# Side-chain variants of a nanobody against a hemerythrin-like protein

The target is a hemerythrin-like domain-containing protein from Bacteroidota.

Target sequence: MKKLNQPPHSTFKNVNEDRRKFMKNGLFLSSFAGIAGLSLLSGCEDEAGEDVAPPEDLMREHGVLNRILLIYDTCRIHLYNGDSFNVSVLNNSANIIRNFIEDYHEKLEENYLFPRFENANVLTDLVGILRKQHLAGRNVTARIIQLANINSLTEEENARQMIELLQSFNNMYRPHEAREDTVLFPALRKIVSRNEFYALGEDFEKKERELFGQDGFEGIVEKVAALEKQLGIYDLSQFTPQILTD

Starting nanobody, numbered sequentially rather than by an antibody scheme: QVQLQESGGGLVQPGSSLRLSCAASGFTFNRYAMHWVRQAPGKGPEWVSSINRNGDRTNYATSVKGRFSISRDNPSKTLYLQMNSLRPEDSAVYYCAASPAWIESNDPSLFKYRGQGTQVTVSS

The two are predicted to dock like this:
Amino acid sequence: MKKLNQPPHSTFKNVNEDRRKFMKNGLFLSSFAGIAGLSLLSGCEDEAGEDVAPPEDLMREHGVLNRILLIYDTCRIHLYNGDSFNVSVLNNSANIIRNFIEDYHEKLEENYLFPRFENANVLTDLVGILRKQHLAGRNVTARIIQLANINSLTEEENARQMIELLQSFNNMYRPHEAREDTVLFPALRKIVSRNEFYALGEDFEKKERELFGQDGFEGIVEKVAALEKQLGIYDLSQFTPQILTD
Amino acid sequence: QVQLQESGGGLVQPGSSLRLSCAASGFTFNRYAMHWVRQAPGKGPEWVSSINRNGDRTNYATSVKGRFSISRDNPSKTLYLQMNSLRPEDSAVYYCAASPAWIESNDPSLFKYRGQGTQVTVSS
Repeated sequence: MKKLNQPPHSTFKNVNEDRRKFMKNGLFLSSFAGIAGLSLLSGCEDEAGEDVAPPEDLMREHGVLNRILLIYDTCRIHLYNGDSFNVSVLNNSANIIRNFIEDYHEKLEENYLFPRFENANVLTDLVGILRKQHLAGRNVTARIIQLANINSLTEEENARQMIELLQSFNNMYRPHEAREDTVLFPALRKIVSRNEFYALGEDFEKKERELFGQDGFEGIVEKVAALEKQLGIYDLSQFTPQILTD
Repeated sequence: QVQLQESGGGLVQPGSSLRLSCAASGFTFNRYAMHWVRQAPGKGPEWVSSINRNGDRTNYATSVKGRFSISRDNPSKTLYLQMNSLRPEDSAVYYCAASPAWIESNDPSLFKYRGQGTQVTVSS
């Protein structure tokens, strides 16, 4: 394992200088722009930041997932209570899960992240569970898309199945992404070299641009915001608890 | 097993009032939005009015707004349509219809249940 305890004085001080040089030369445009623009914060120095960390890219995409999990809960409650809502919101949200989460974010994990843990024999039990959950999630999403239309949801049995699908999806993905964020992603830099760690970040940004163009992550966030507005859940202040209202 | 039975139609003069009733059975009435649809001879179905499951939101076709009033009584599983200031062009068979409460649509082809109808004829 590469030592993180620093060698004597001179080497430790040089680490700071190396980061400054790498920031200047290692520009990650779309990923850092989406994560508060860290790659764009090098104005006072001749280096860009230490680069886009792959976990930071993946975690902001989990932000998109979390917002859709709220949309799913809102739609599930409407179906359960018998409140009307715009069914197209559910269809559009499920297509974002299919196209942005399952076909992009999870493919990055499956093709680039998980194999590195498997080859290093690190966290392999967790990775095995995460792979199985990705397959289960894709099956659930396929069924959600099939039922997310007015004709299907006019049938009470299909509405009941939809309630179960939305609940199952959310119950699986909340702990799934929390374990990725707190255990798997932090462990990545311990199993790859520093150069490989940042090269993955560049590869992820390239994949995002290839699949989603210039509007990549920001475009997806705008679509999610529009769906939240259609459901009336965009205003964040409505979720503030009313603990002492007297 | 599902039944929607309309009543209260008849032959009346222009400017008269009628009150239609629809008795529902065989489904959970308070989980359904209820609708009135009418069909004149040689014409397709025309949506007239809708009421949500609780009765606190109503909607009307432009041709009847201000003259017709929809209401429901969930304990008795009954839907009503009060029709005032009737005109000859209101003559039609009036149908009671139901759709699940989570579906928002005025398209009669999407209503899950429909009664057999009651004739309203407005003739001078």

All structures and outcomes described here are computed predictions, and none has been checked by experiment.

## Round 1: Ile103Tyr

Ile103, in the binder's CDR3, rests against the target's helical residues Ile150, Leu153 and Thr154 and is changed to tyrosine. The variant is far inferior by the score to the starting design, which remains the incumbent. It cannot be placed reliably on the target, perhaps because a long, rigid ring does not fit where the branched chain sits.

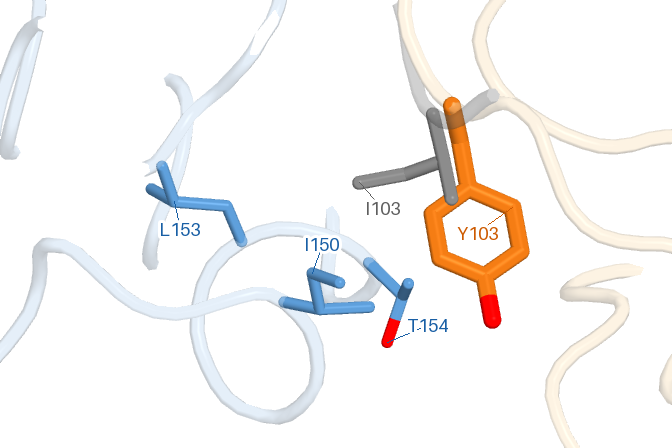
Ile103Tyr, with the old side chain in gray, the new one in orange, and target residues Ile150, Leu153 and Thr154 in blue. In every panel, a dashed line is a polar contact in that particular model; only those that persist from model to model count as bonds in the text.

## Round 2: Tyr32His

Histidine replaces CDR1 Tyr32, which lies against target Glu156 and hydrogen-bonds to it. Predicted binding is essentially unchanged, and the incumbent stays. His32 only grazes Glu156, suggesting that the tyrosine's hydrogen bond contributes little.

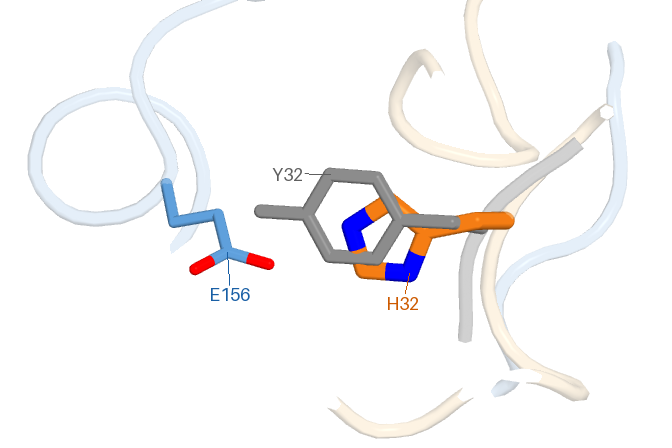
Tyr32His beside target Glu156.

## Round 3: Arg31Tyr and Tyr32Phe

Two CDR1 residues change: Arg31, which hydrogen-bonds to the backbone of target Leu79 and Tyr80, and Tyr32, the partner of target Glu156. The pair underperforms severely in silico and is dropped. No dependable binding mode emerges. Since position 32 tolerates histidine, losing the arginine is the likelier cause, although this round does not separate the two.

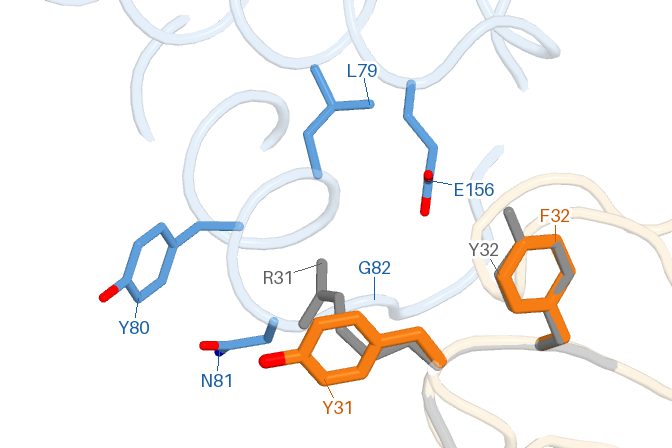
Arg31Tyr and Tyr32Phe overlaid on the incumbent's pose, with target Leu79 to Gly82 and Glu156.

## Round 4: Arg31Gln

Binder Arg31, bonded to the main chain of target Leu79 and Tyr80, now changes alone, to glutamine. This is predicted to weaken binding greatly, so arginine stays. The variant's placement is uncertain. Glutamine can donate hydrogen bonds, but it probably lacks the reach and positive charge that suit the carbonyls exposed at the end of this target helix.

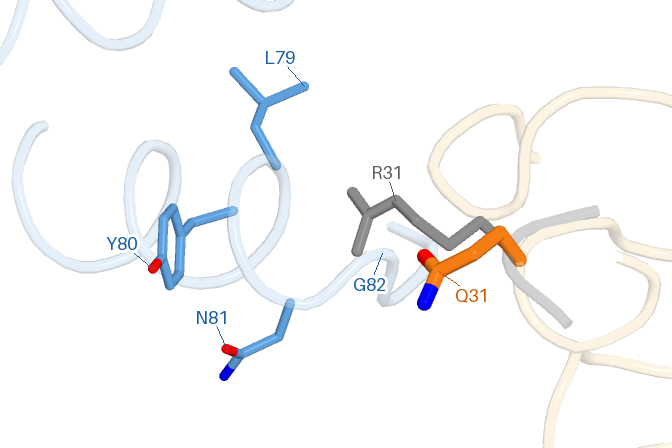
Arg31Gln near target Leu79, Tyr80, Asn81 and Gly82.

## Round 5: Pro100Leu

CDR3 Pro100, which leans on target Thr154, becomes leucine. The modelled interface deteriorates sharply, and the change is discarded. No new contacts can be assigned with confidence. Proline restricts the backbone and may hold the loop in shape, whereas leucine adds both flexibility and bulk.

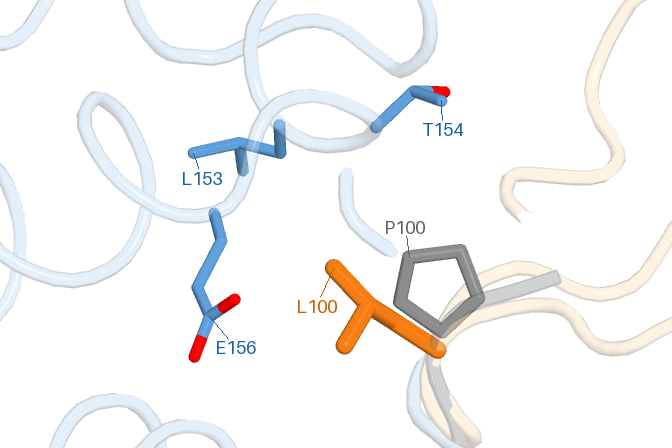
Pro100Leu with target Leu153, Thr154 and Glu156.

## Round 6: Thr58Lys

Lysine replaces CDR2 Thr58, which has no persistent contact with the target. The variant is about level with the incumbent by the score and is not carried forward. Lys58 also stays clear of the target, so its charge presumably finds no partner.

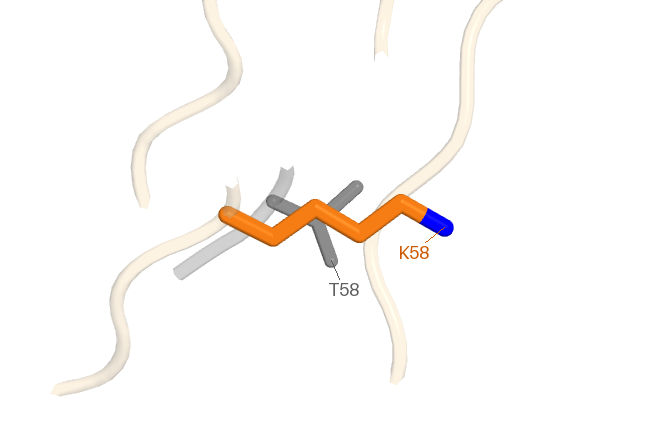
Thr58Lys, with no target residue near enough to be drawn.

## Round 7: Ala101Tyr and Leu110Trp

Aromatic residues replace CDR3 Ala101, which touches Gly82 in a target loop, and Leu110, which touches target Ile150. Together they are predicted to diminish binding drastically, and neither is kept. The nanobody has no well-defined position on the target. Crowding is a plausible cause, but either enlarged side chain could be responsible.

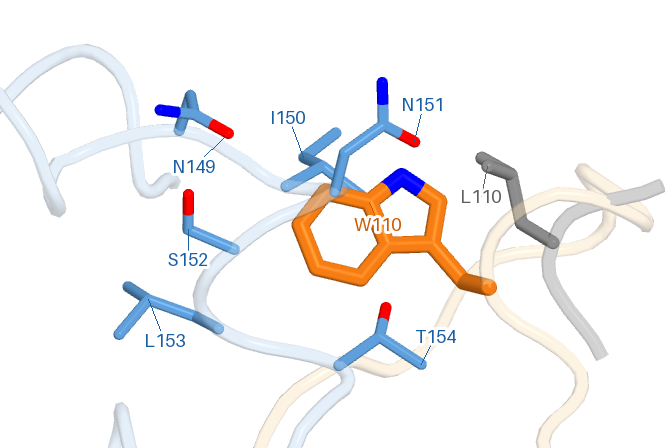
Leu110Trp overlaid on the incumbent's pose, with target Asn149 to Thr154.

## Round 8: Arg31His and Pro100His

Histidine is placed at binder Arg31, which bonds to the backbone of target Leu79 and Tyr80, and at Pro100, which meets target Thr154. The result is far inferior by the score, and the incumbent stands. The complex is too uncertain to interpret. Both positions are sensitive to other single changes, so either or both may contribute.

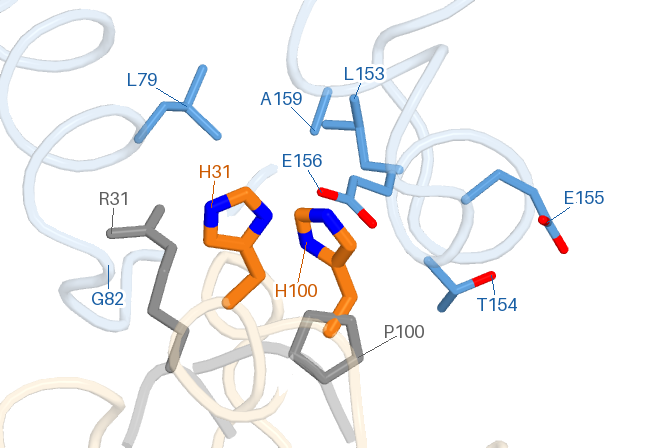
Pro100His and Arg31His among target residues including Leu79, Gly82, Thr154 and Glu156.

## Round 9: Ile103Val

Binder Ile103, seated against target Ile150, Leu153 and Thr154, is shortened to valine. The variant underperforms by a wide margin in silico and is set aside. It yields no trustworthy binding geometry, although only one carbon is removed. Taken with the tyrosine result, this suggests that the patch needs a close match in shape as well as a nonpolar partner.

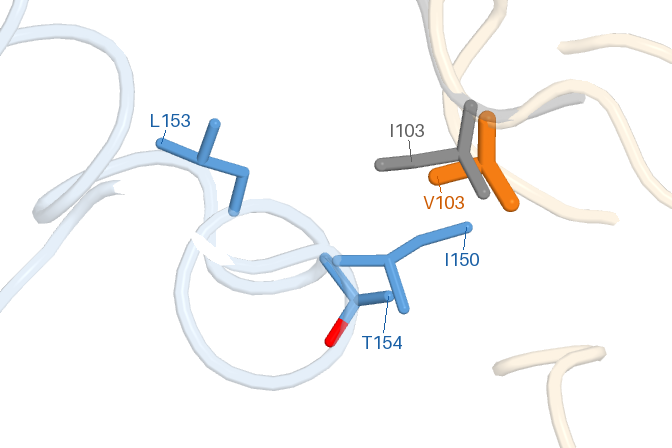
Ile103Val facing target Ile150, Leu153 and Thr154.

## Round 10: Trp102Lys

CDR3 Trp102 lies against target Leu79, Glu156 and Ala159 and hydrogen-bonds to the backbone of Leu153. Changing it to lysine is predicted to weaken binding severely, and the incumbent is retained. No credible arrangement of the complex results. A flexible, charged chain is probably a poor substitute for a ring between these largely nonpolar residues, even with a glutamate nearby.

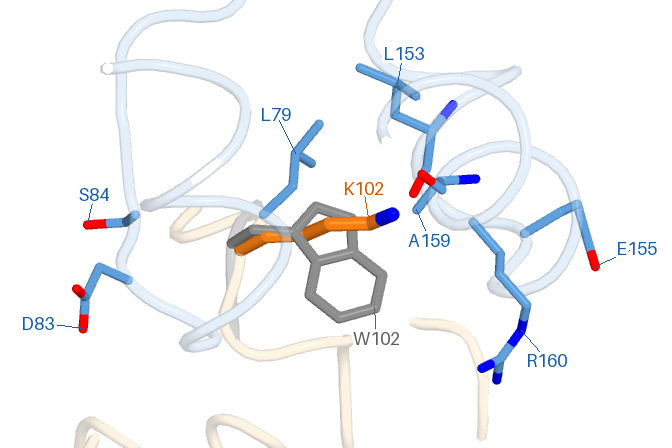
Trp102Lys overlaid on the incumbent's pose, with target residues including Leu79, Leu153, Glu155 and Ala159.

## Round 11: Trp102Tyr

The same tryptophan, in contact with target Leu79, Glu156, Ala159 and the Leu153 backbone, is changed to tyrosine. The modelled interface improves, and this variant becomes the incumbent.

Tyr102 keeps the contacts with Leu79 and Ala159 and the hydrogen bond to Leu153. It no longer rests on Glu156, but fits against target Gly82, Phe85 and Leu153, and its main chain hydrogen-bonds to that of Phe85. Elsewhere, binder Arg31 gains a bond to the target's Asn81 backbone, and binder Lys112 moves its salt bridge from target Glu155 to Glu156. The narrower ring may let CDR3 settle closer to the target loop while still supplying an aromatic face and a hydrogen-bond donor.

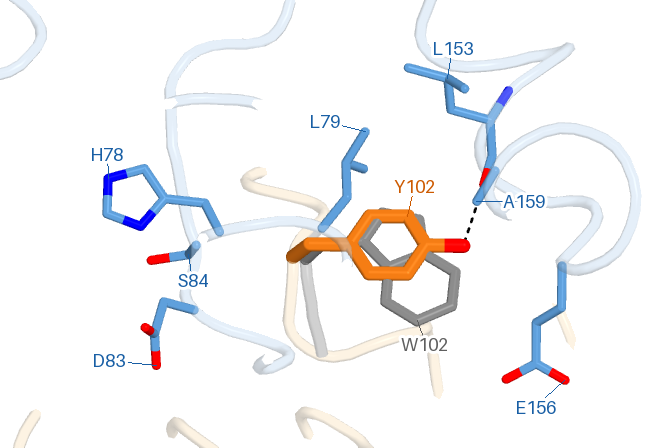
Trp102Tyr among target residues including Leu79, Leu153, Glu156 and Ala159.

## Round 12: Arg31His and Tyr102His

Histidines replace binder Arg31, now bonded to the backbone of target Tyr80 and Asn81, and Tyr102, which contacts target Leu79, Gly82, Phe85, Leu153 and Ala159. The variant is far inferior to the new incumbent by the score and is dropped. Its orientation on the target is unresolved. Losing Arg31 could be sufficient explanation, so His102 cannot be judged separately.

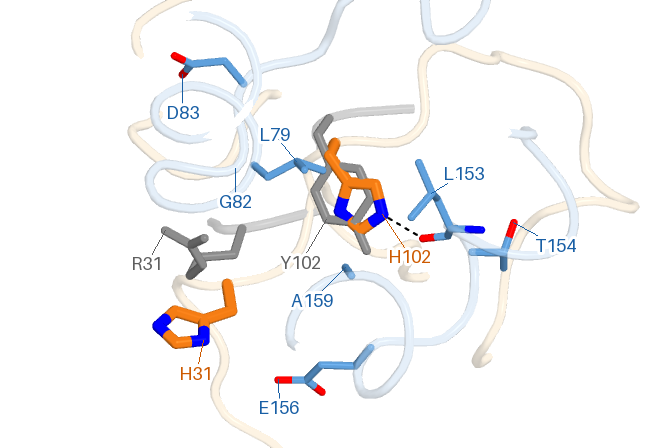
Tyr102His and Arg31His with target residues including Leu79, Gly82, Leu153 and Ala159.

## Round 13: Arg31Ser and Glu104Asp

Serine replaces binder Arg31, the donor to the target's Tyr80 and Asn81 backbone, and aspartate replaces CDR3 Glu104, which only brushes target Ser84, Phe85, Asn86 and Ile150. The modelled interface deteriorates greatly, and neither change is kept. No reliable contacts can be read. Serine is probably too short to stand in for arginine, while the effect of Asp104 is unknown.

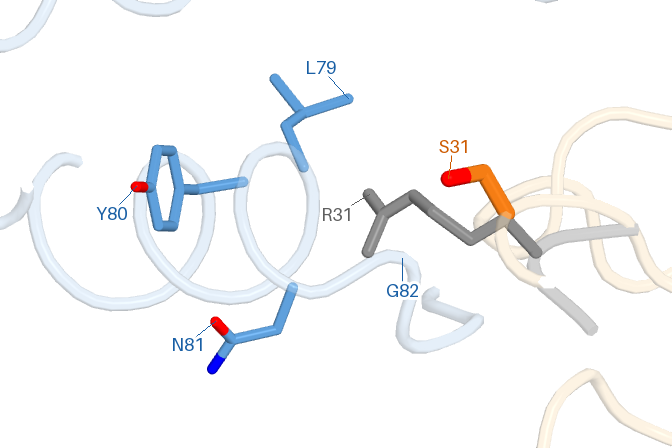
Arg31Ser near target Leu79, Tyr80, Asn81 and Gly82.

## Round 14: Arg31Phe

Binder Arg31, with its bonds to the main chain of target Tyr80 and Asn81, becomes phenylalanine. This is predicted to diminish binding steeply, leaving the incumbent in place. The variant finds no convincing position. Phenylalanine offers bulk without charge or a side-chain donor, which supports the inference that this helix end favors arginine's particular chemistry.

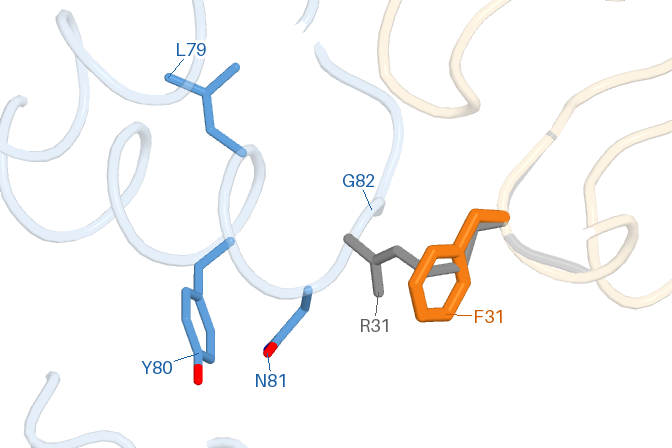
Arg31Phe overlaid on the incumbent's pose, with target Leu79 to Gly82.

## Round 15: Ser99Ile

CDR3 Ser99, which makes no lasting contact with the target, is changed to isoleucine. The variant outperforms the incumbent in silico by a large margin and replaces it.

Ile99 itself makes only glancing contact with target Thr154. However, binder Glu104 gains a main-chain hydrogen bond with the backbone of target Phe85. Binder Lys112 gains a bond to the Thr154 backbone and returns its salt bridge from target Glu156 to Glu155. The direct contact hardly explains so large a gain, and the branched side chain may instead act by bracing CDR3.

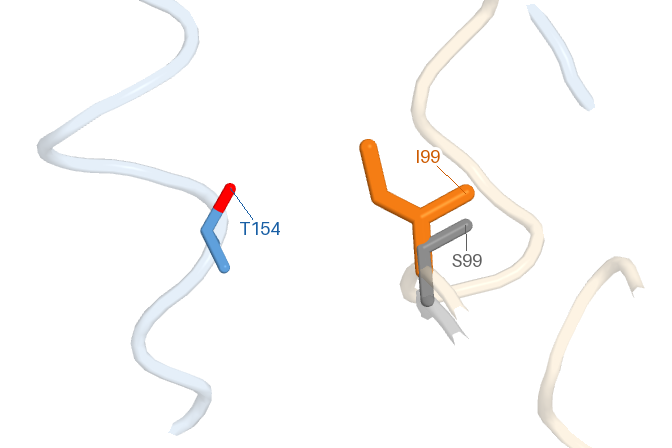
Ser99Ile beside target Thr154.

## Round 16: Ser105Asp and Leu110His

Two CDR3 residues near target Ile150 change: Ser105, which skims it, and Leu110, which rests on it. The pair is predicted to strengthen binding, and both changes enter the incumbent. Asp105 now sits against Ile150, and His110 preserves the leucine's contact. Fuller coverage of Ile150 may help, but the contacts do not show why polar residues suit this spot or which change is responsible.

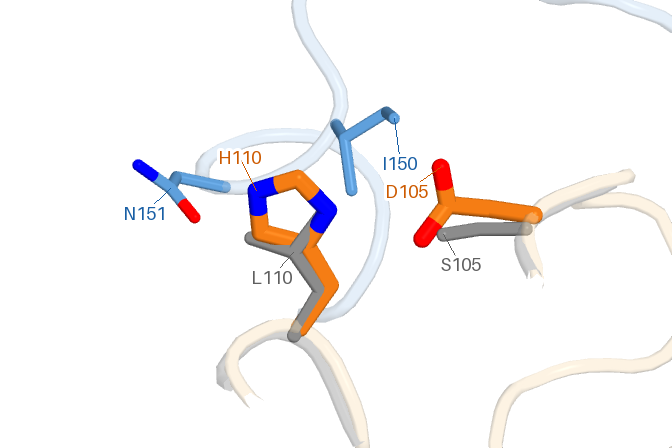
Leu110His and Ser105Asp with target Ile150 and Asn151.

## The best design

The highest-ranked design carries Ser99Ile, Trp102Tyr, Ser105Asp and Leu110His. It is far superior to the start by the score, and its interface is predicted with confidence.

Final sequence: QVQLQESGGGLVQPGSSLRLSCAASGFTFNRYAMHWVRQAPGKGPEWVSSINRNGDRTNYATSVKGRFSISRDNPSKTLYLQMNSLRPEDSAVYYCAAIPAYIEDNDPSHFKYRGQGTQVTVSS

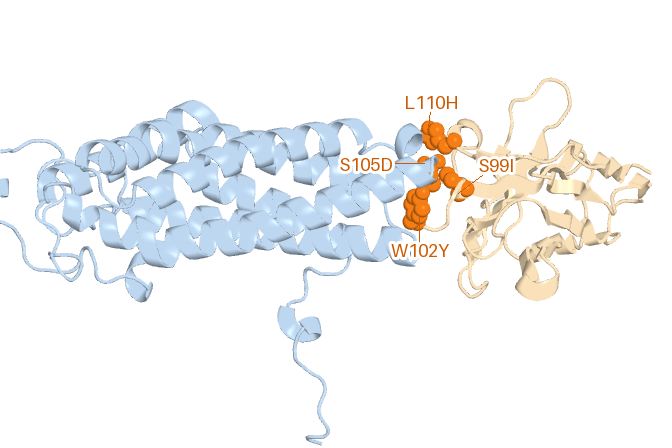
The whole final complex, with the target in pale blue, the binder in pale orange and the side chains that differ from the start as orange spheres.

## What the predictions favor

The predictions favor a CDR3 that bridges the target's Gly82 to Phe85 loop and the largely helical stretch from Ile150 to Ala159. At binder position 102 they prefer an aromatic residue that can hydrogen-bond to the target's Leu153 backbone, with tyrosine ahead of tryptophan. They also favor isoleucine at 103, proline at 100 and isoleucine over serine at 99, all of which meet target Thr154 in the final model.

Around this core, the main chain of binder Ala101, Tyr102 and Glu104 pairs with that of target Ser84 and Phe85, and binder Lys112 forms a salt bridge with target Glu155. Binder Asp105 and His110 cover target Ile150 and are supported only as a pair.

Outside CDR3, the models favor arginine at 31, bonded to the backbone of target Tyr80 and Asn81. Binder Arg53 also reaches the Asn81 backbone, although it, like Lys112, is never varied. Histidine at 32 and lysine at 58 are tolerated without benefit.

The changes to avoid, on these predictions, are replacing Arg31, putting leucine at 100 or lysine at 102, and shrinking or enlarging Ile103 to valine or tyrosine. Large aromatic residues at 101 and 110 together are also disfavored.